The target was a 6-bladed beta-propeller from Desulfurobacteriaceae.

Target sequence: MRSFLLLIFTLLAIFKADARAGEIEGNWKFPSDIAVSNGKLYVVDGLNNRIAVYDLYGDHLTDIKSDSPFGIFVHDGVLYVVSQKGKLTIMDETGNVEESLNLRGRPIDVVKLGGKLFITNGKRQTIDIYDLSGNLIKSIGGKGTAPGNFVGVFLESSSKDTLFVVDSVNARIQEFDKNGSFIRSFGKFGIEEGNLFRPKGVAYCGNGKLVVSDAITGSVQLFNIYGGFEDVIAEGLHYPTAVACYKGEVFVLEPLKNRVLTFKVQGVK

Starting nanobody, numbered sequentially along the chain: QLQLVESGGGLVQAGGSMRLSCAASRNFSVLLFGWHRQAPGKQRELVAKIEDGVGNYADSVKGRFTISRDNTKNTVYLQMNSLKVEDTAVYYCAAVNRLTGRQYWGQGTQVTVSS

Backbone model:
């Protein structure tokens, strides 16, 4: 098993060369999140107060103005965008604002699941659950290492039934149901294949597949939804963070290189 | 310019205890710290990590080793209890900038556990 902390004379940052499909570049400032929907890549370029939009061939289509965006979720032509300043903006694909909601704490990411909004909150180390009118239904988690608690809560993703949340410092992914009840966690601490060191991104990719990035080991790995390791999608990446899946491809943000890499992966939707 | 200097290694009998120290030349809030080890003829392996007061441990050392950090002294410790012959290795202190992934390594300190 290879260690990403081995140096010297090994020649490889090894991409799986037969899986890499391409890259999309932009002129961003530390982009924080991505989404892929309806043939478009959305890049959260919050220090430039925008969401930059590309087709999947890499052509820049438009910019959507947004005040300091950090996290994004896109579904059925609707963009859900959170700012760490405590705001959720719901807009169409052209950037027309349909609604703005106040959020508490320091929002990081958003998912709509089961008719509710699940917002990771970095200040409280919680998942805050709102209805679509902006009323806080409940808050789950809190700072800690016990199941259901977080240290370094970050990006999230969902299947139609459950939520997956990065718990970065605890080196794990945690899963919750639509009501916010803890289901399970996975992530064996380590730097070898199948292990997590400091995960930053998670994507549910259909067919019971999860994709997890680790910004420090430079890896992107495939797991089943029970946490069973299946494959290494990429290794040797430079600080990979947000991930997304679209039509058999995995998209990986490298914010320090201002690019999104793409990989063809068997079994993902 | 960050420098890491390990100390505290040496010879110890199986079942004994030892504490390693790692002095860091700077205190950057963005650093996480870890200990790695390399036994003769083996690959270097991760032993423990500390970030924001949270320790994570490799399975081979869980329950026996404790990583801690004293920010006032810019020092990271590895308390090693119930030592086994298999713990014999060169132990390296490492730091990682969690925002850039840049890594820093100490020179290593030998730990030898005799039966």
């Amino acid at each position: 098993m290879r260690s990403f902390l081995l140096l010297i004379f090994t020649l490889l940052a090894i991409f799986k060369a037969d899986a890499r499909a391409g890259e999309i570049e932009g002129n961003w400032k530390f982009p924080s999140d991505i989404a892929v929907s309806n043939g478009k890549l959305y890049v959260v370029d919050g220090l430039n107060n925008r969401i930059a939009v590309y087709d999947l061939y890499g052509d820049h289509l438009t910019d959507i103005k947004s005040d300091s965006p950090f996290g994004i979720f896109v579904h059925d032509g609707v963009l859900y965008v959170v700012s760490q300043k405590g705001k959720l903006t719901i807009m169409d694909e052209t950037g027309n604002v349909e609604e703005s909601l106040n959020l508490r704490g320091r929002p990081i990411d958003v998912v709509k699941l089961g008719g509710k909004l699940f917002i990771t909150n970095g200040k409280r180390q919680t998942i805050d659950i709102y209805d679509l009118s902006g009323n806080l239904i409940k808050s789950i988690g809190g700072k800690g290492t016990a199941p259901g608690n977080f240290v370094g809560v970050f990006l999230e993703s969902s299947s139609k039934d459950t939520l997956f949340v990065v718990d970065s410092v605890n080196a794990r992914i945690q899963e919750f149901d639509k009501n916010g009840s803890f289901i399970r966690s996975f992530g064996k601490f380590g730097i070898e294949e199948g292990n997590l060191f400091r995960p930053k991104g998670v994507a549910y990719c259909g067919n019971g597949k999860l994709v997890v990035s680790d910004a420090i080991t430079g890896s992107v790995q495939l797991f089943n939804i029970y946490g069973g390791f299946e494959d290494v999608i990429a290794e040797g990446l430079h600080y990979p963070t947000a991930v997304a899946c679209y039509k058999g491809e995995v998209f990986v943000l490298e914010p320090l290189k201002n690019r999104v890499l793409t990989f063809k992966v068997q079994g993902v939707k | 310019q960050l420098q890491l200097v390990e100390s505290g290694g040496g010879l110890v009998q199986a079942g004994g205890s030892m504490r390693l120290s790692c002095a860091a030349s700077r205190n950057f809030s963005v650093l996480l710290f870890g200990w790695h080890r390399q036994a003769p003829g083996k690959q270097r392996e991760l032993v423990a990590k500390i970030e924001d007061g949270v320790g994570n441990y490799a399975d081979s050392v869980k329950g026996r080793f404790t990583i801690s950090r004293d920010n006032t002294k810019n020092t990271v410790y590895l308390q090693m209890n119930s030592l086994k012959v298999e713990d014999t290795a060169v132990y390296y202190c490492a730091a990682v900038n969690r925002l850039t992934g840049r890594q820093y390594w100490g020179q290593g300190t030998q730990v030898t556990v005799s039966s």

Every structure and every effect on binding described here was a computational prediction, not a measurement.

## Mutant 1: G101L

Binder G101, in CDR3, only grazed target I216 and Y239. With G101L, the binder ended up with better predicted binding. The leucine packed against target I216 and H238, and binder L32 and R98 also reached I216, although L32 left target F197 and R98 lost its backbone hydrogen bond to target Y239. Covering more hydrophobic surface probably outweighed those losses. This mutant became the template, the design on which further substitutions were made.

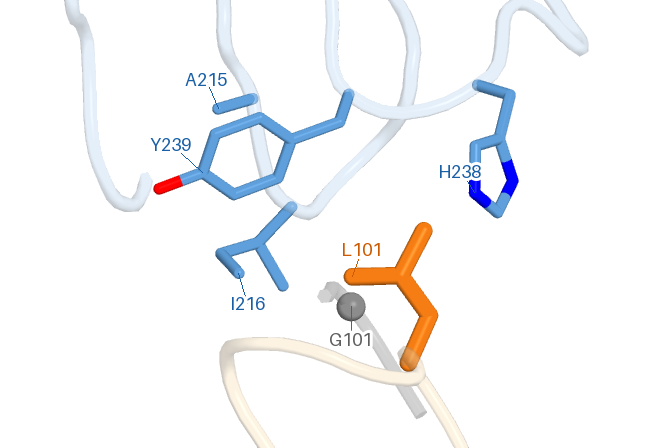
G101L beside target A215, I216, H238 and Y239, with the old side chain in gray, the new one in orange and target residues in blue. In every panel, a dashed line is a polar contact in that particular model; the discussion ignores those that don't recur across predictions.

## Mutant 2: N56D

In CDR2, binder N56 hydrogen-bonded to the backbone of target V169 and lay against F189. The computed verdict on N56D was greatly reduced binding. No reliable pose emerged. Aspartate lacks asparagine's hydrogen bond donor and would put a negative charge beside an aromatic ring, where shedding water was probably costly. The template was kept.

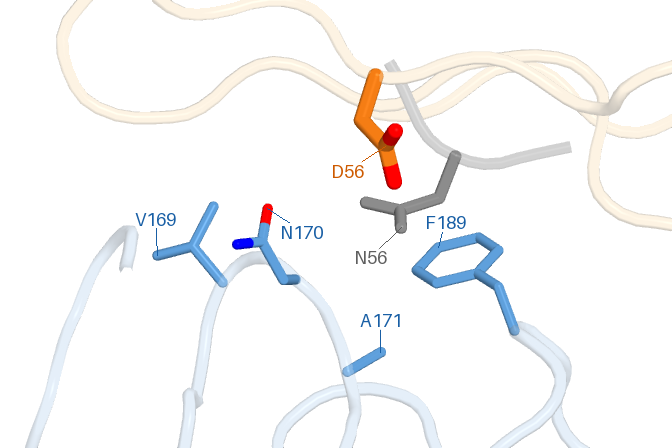
N56D with target V169, N170, A171 and F189.

## Mutant 3: G55A+N56L

Binder G55 had no stable contact, while N56 touched target V169 and F189. Swapped into the template, G55A+N56L did not appreciably alter predicted binding, and it was not retained. The pose shifted, A55 found no partner, and L56 rested on target N170 and F189 without the hydrogen bond. Nonpolar packing may have compensated for that bond, although the leucine was not tested alone.

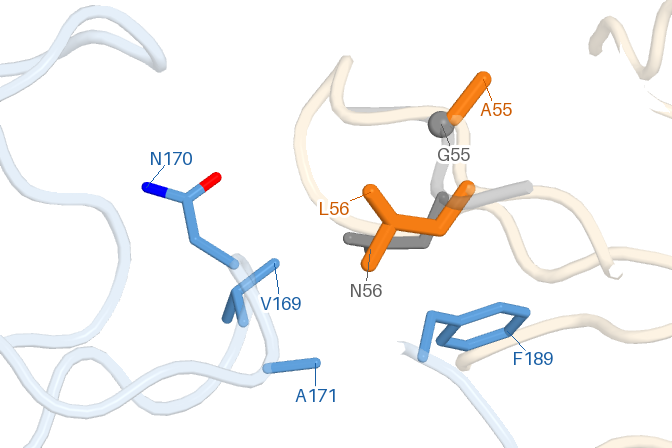
G55A+N56L with target V169, N170, A171 and F189.

## Mutant 4: N97D

Binder N97, in CDR3, made no lasting contact with the target. With N97D, the binder ended up binding better in the prediction, and this became the template. D97 had no stable partner either, but the pose shifted. Binder L31 met target R198, L32 moved from target I216 back to F197, and L101 reached target Y239. Binder R98 no longer sat against target R198, so relief of repulsion between two positive charges was a plausible, indirect reason for the gain.

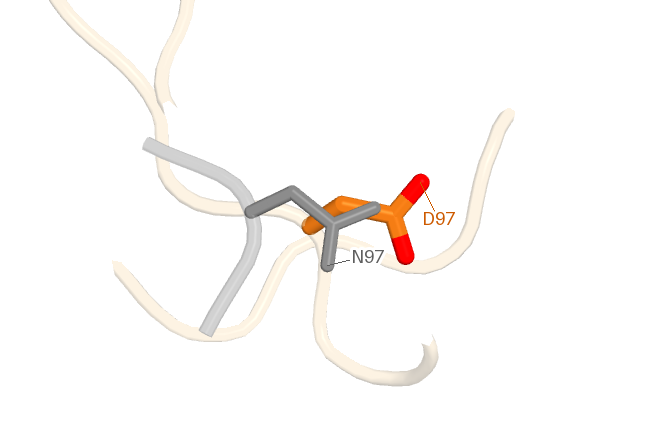
N97D, with no target residue near enough to be drawn.

## Mutant 5: D52S+V96S

Binder D52 brushed target K143 and V151, and binder V96 lay against target F9. The predicted verdict on D52S+V96S was reduced binding, so the template stood. In a shifted pose, S52 only skimmed V151 and S96 had no stable contact. Losing a hydrophobic contact or a negative charge near K143 could have been responsible, but the two effects could not be separated.

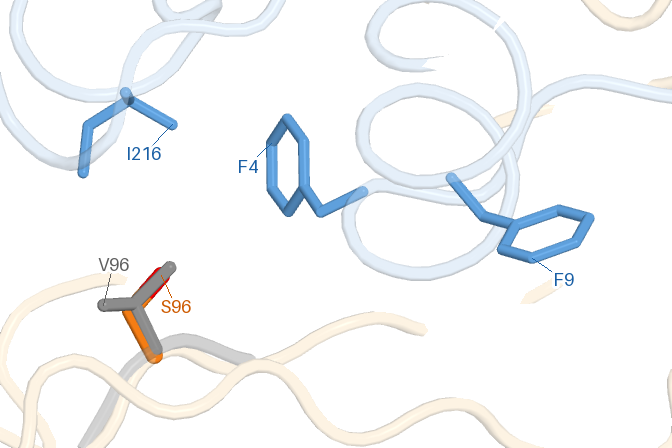
V96S with target F4, F9 and I216.

## Mutant 6: Q103E

Binder Q103, in CDR3, rested against target I8. Placed in the template, Q103E left modelled binding about the same and was not carried forward. E103 made only glancing contact with target L5, L6 and I216, while binder D52 gained a salt bridge to target K143. Those nonpolar neighbours offered the glutamate no charged partner, which may explain the lack of benefit.

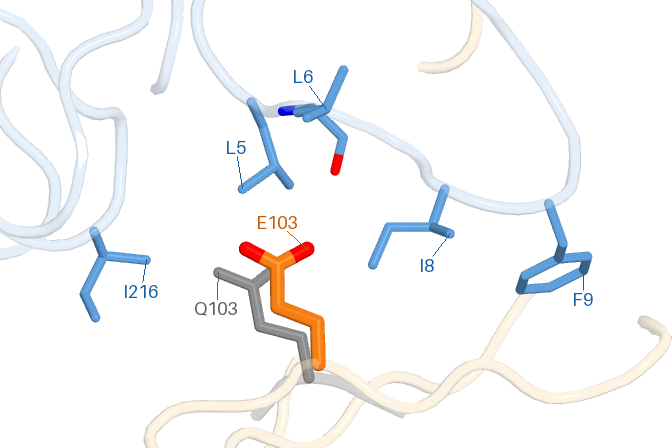
Q103E with target L5, L6, I8, F9 and I216.

## Mutant 7: E51Q+A94Y

Binder E51 formed a salt bridge with target R198 and touched V169, while binder A94 contacted target I8. As for E51Q+A94Y, the binder ended up with far weaker predicted binding, and the pair was discarded. The nanobody took a different pose, with Q51 grazing target H60, and Y94 hydrogen-bonding to target D55 and lying against target D55 and Y57. Neutralizing E51 probably removed an anchor, though the bulky tyrosine could also have upset the original fit.

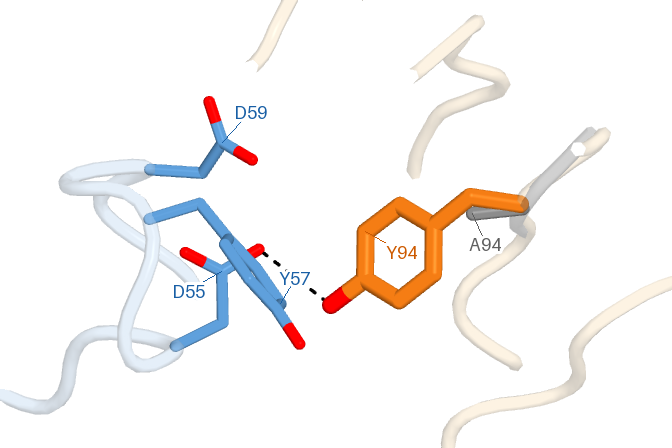
A94Y with target D55, Y57 and D59, the old binder overlaid on the new pose.

## Mutant 8: D97S+L99Y

Neither D97 nor L99 of the binder held a stable contact with the target. The computed verdict on D97S+L99Y was reduced binding, and the template was unchanged. S97 and Y99 had no steady partners either, so contacts did not explain the result. Losing the aspartate that had helped in mutant 4 was one possibility, but the tyrosine could not be excluded.

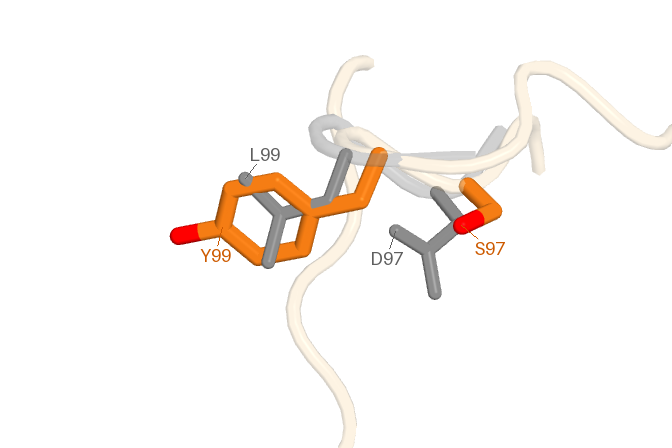
D97S+L99Y, with no target residue close enough to show.

## Mutant 9: L31V+N56H

Binder L31, in CDR1, leaned on target R198, and binder N56 bonded to the target V169 backbone beside F189. Introduced into the template, L31V+N56H impaired predicted binding and was dropped. The shorter V31 scarcely reached R198, and H56 packed against target N170 and F189 without the hydrogen bond. Either loss might have mattered, and a new salt bridge from binder D52 to target K143 apparently did not make up the difference.

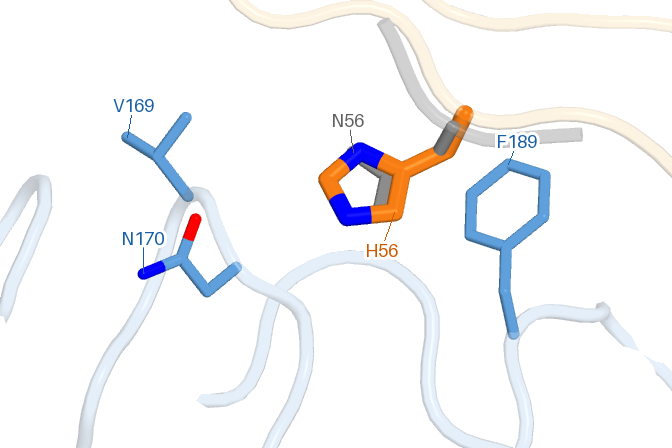
N56H with target V169, N170 and F189.

## Mutant 10: L31K

This substitution replaced only binder L31, which lay against target R198. With L31K, the binder ended up binding worse in the prediction, so the leucine stayed. K31 lost the packing and brought its positive charge close to R198, making repulsion a likely cause. Together with the valine in mutant 9, this suggested a preference for an uncharged side chain long enough to reach the arginine.

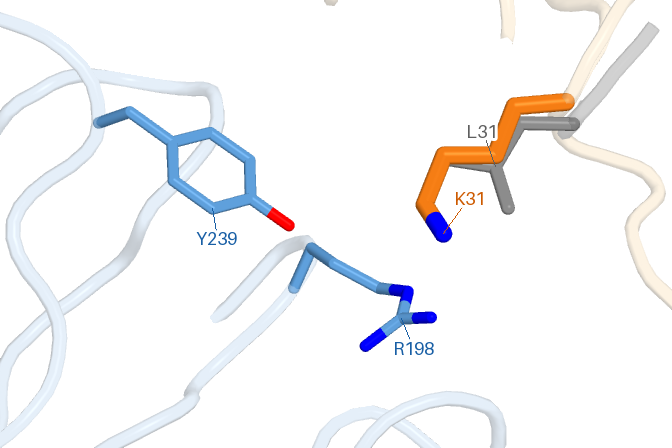
L31K with target R198 and Y239.

## Mutant 11: S29I

Binder S29, in CDR1, had no persistent target contact. The predicted verdict on S29I was essentially unchanged binding, and it was not adopted. I29 also found no partner, so its added hydrophobic surface presumably had nothing to cover. The salt bridge between binder D52 and target K143 appeared again, still without an evident benefit.

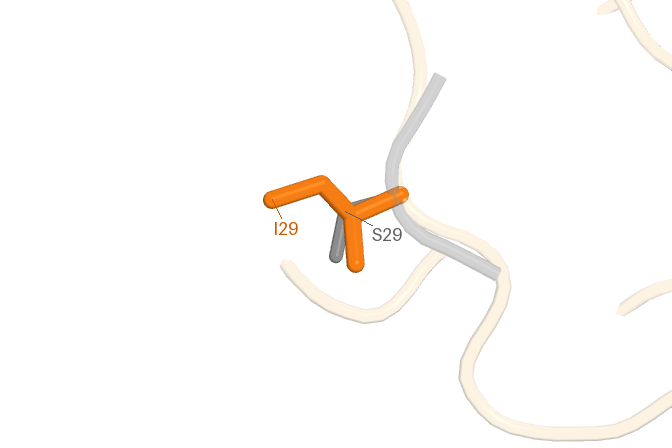
S29I, with no target residue within drawing range.

## Mutant 12: K49F+Y104W

Binder K49, in CDR2, hydrogen-bonded to the backbones of target V169 and F197 and packed against F189 and F197. Binder Y104 just brushed target I8. Swapped into the template, K49F+Y104W severely impaired predicted binding and was rejected. The binder could not be placed with confidence. Phenylalanine cannot donate the lysine's hydrogen bonds, which made it the likelier cause, although this pair alone could not clear the tryptophan.

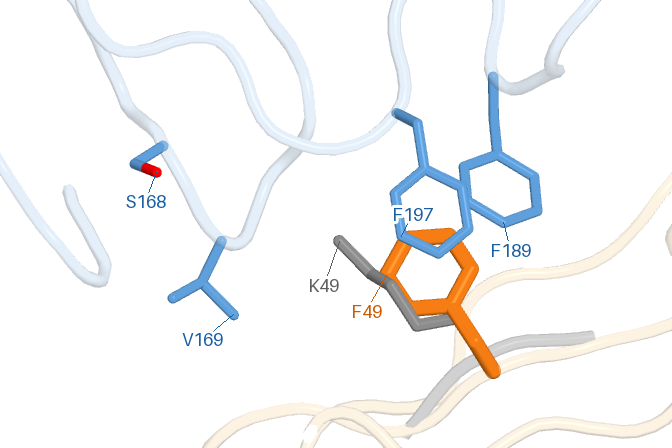
K49F with target S168, V169, F189 and F197, the mutant overlaid on the earlier design's pose.

## Mutant 13: D52E+Y57L

Binder D52 lightly touched target K143 and V151, and binder Y57 grazed target F189. As for D52E+Y57L, the binder was predicted to bind about as well as before, and the template stood. The longer E52 packed against V151, while L57 still only skimmed F189. Both positions seemed peripheral enough to tolerate these replacements.

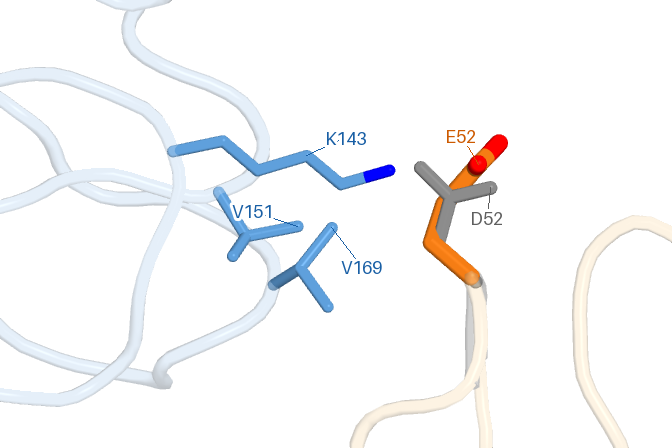
D52E with target K143, V151 and V169.

## Mutant 14: K49L

Here binder K49 was replaced on its own, at the spot where it bonded to the target V169 and F197 backbones beside F189. The computed verdict on K49L was sharply reduced binding, so the lysine remained. No dependable pose was found. Leucine offers nonpolar bulk but no amino group, suggesting that the lysine's hydrogen bonds to backbone carbonyls helped fix the binder in place.

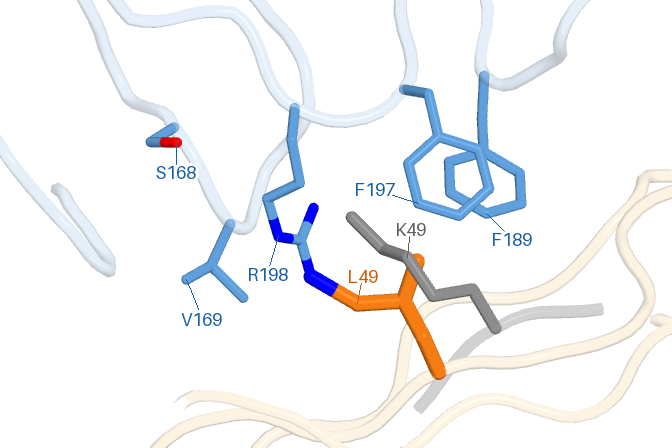
K49L with target S168, V169, F189, F197 and R198.

## Mutant 15: Y57F+A58V

Binder Y57 and A58 each made only marginal contact with target F189. Built into the template, Y57F+A58V boosted predicted binding, and this mutant became the new template. F57 remained marginal, but V58 now packed against F189. The valine's extra methyl groups plausibly covered more of the aromatic ring, although neither substitution was tested alone and the credit belonged to the pair.

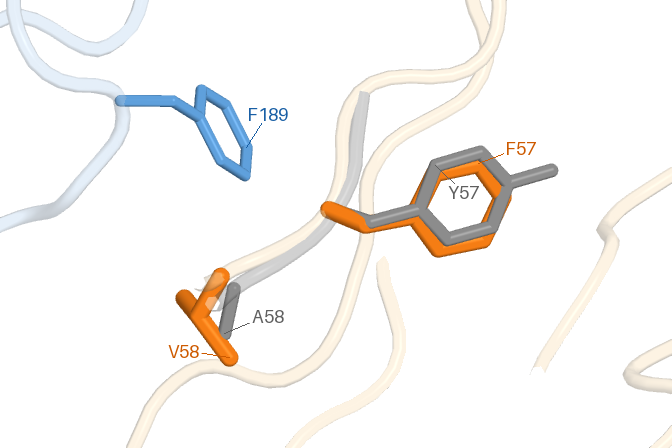
Y57F+A58V with target F189.

## Mutant 16: E51Y

Binder E51 lay against target V169 and R198 and formed a salt bridge with the arginine. With E51Y, the binder ended up with much weaker predicted binding, and the glutamate was kept. No trustworthy pose emerged. Tyrosine, like the glutamine in mutant 7, removed the negative charge, so loss of the salt bridge was the simplest shared explanation. The ring's bulk may have added to the cost.

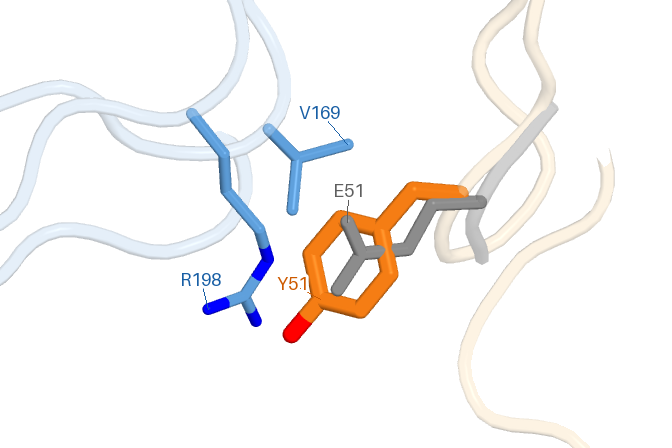
E51Y with target V169 and R198, the mutant overlaid on the earlier design's pose.

## Mutant 17: K49I

In the template, binder K49 still bonded to the target V169 and F197 backbones and lay against F189 and F197. The predicted verdict on K49I was greatly reduced binding, and it was not kept. I49 preserved the packing against both rings but made neither hydrogen bond. The pose shifted, binder L31 left target R198, and binder N56 traded its bond to target V169 for one to R198. Hydrophobic contact alone therefore appeared insufficient at position 49.

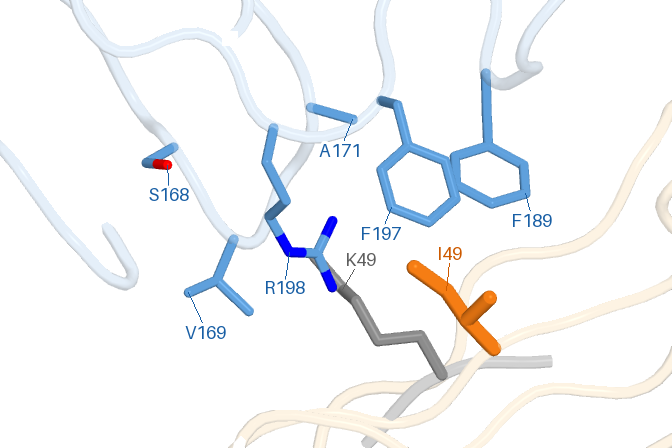
K49I with target S168, V169, A171, F189, F197 and R198.

## What the predictions favored

The best design was mutant 15, which carried G101L+N97D+Y57F+A58V. It was predicted to bind far better than the starting nanobody, and its interface was modelled with confidence.

Final sequence: QLQLVESGGGLVQAGGSMRLSCAASRNFSVLLFGWHRQAPGKQRELVAKIEDGVGNFVDSVKGRFTISRDNTKNTVYLQMNSLKVEDTAVYYCAAVDRLTLRQYWGQGTQVTVSS

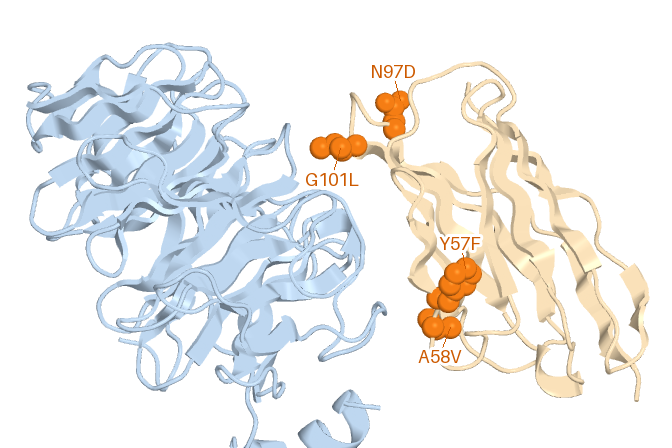
The whole final complex, with the target in pale blue, the binder in pale orange and the side chains that differ from the start as orange spheres.

The predictions favored two charged anchors in the binder's CDR2: a lysine at 49 to hydrogen-bond to the target V169 and F197 backbones, and a glutamate at 51 to pair with target R198. Every mutant that replaced either suffered a large predicted loss. Binder position 56 suited a neutral asparagine, with leucine tolerated alongside G55A.

Around these anchors, the favored side chains were mostly nonpolar. Leucine at binder position 101 improved on glycine and finished against target Y239 and L256. Valine at 58, introduced with F57, met target F189, and leucine at 31 lay against target R198. Aspartate at binder position 97 helped without a stable contact, perhaps by repositioning CDR3.

Other contacts were present but never tested by substitution: binder L32 on target F197, binder L46 on target F189, G190, I191 and F197, binder V54 on target T145, V151 and V169, and the salt bridge from binder D59 to target K188. Binder Q103 finished with a hydrogen bond to the target I216 backbone, although an earlier template had tolerated glutamate there.

The predictions argued against a hydrophobic residue at binder position 49, loss of the acid at 51, aspartate at 56, and positive charge next to target R198. They favored keeping the polar anchors intact and adding hydrophobic bulk where it could reach the target's nonpolar surface.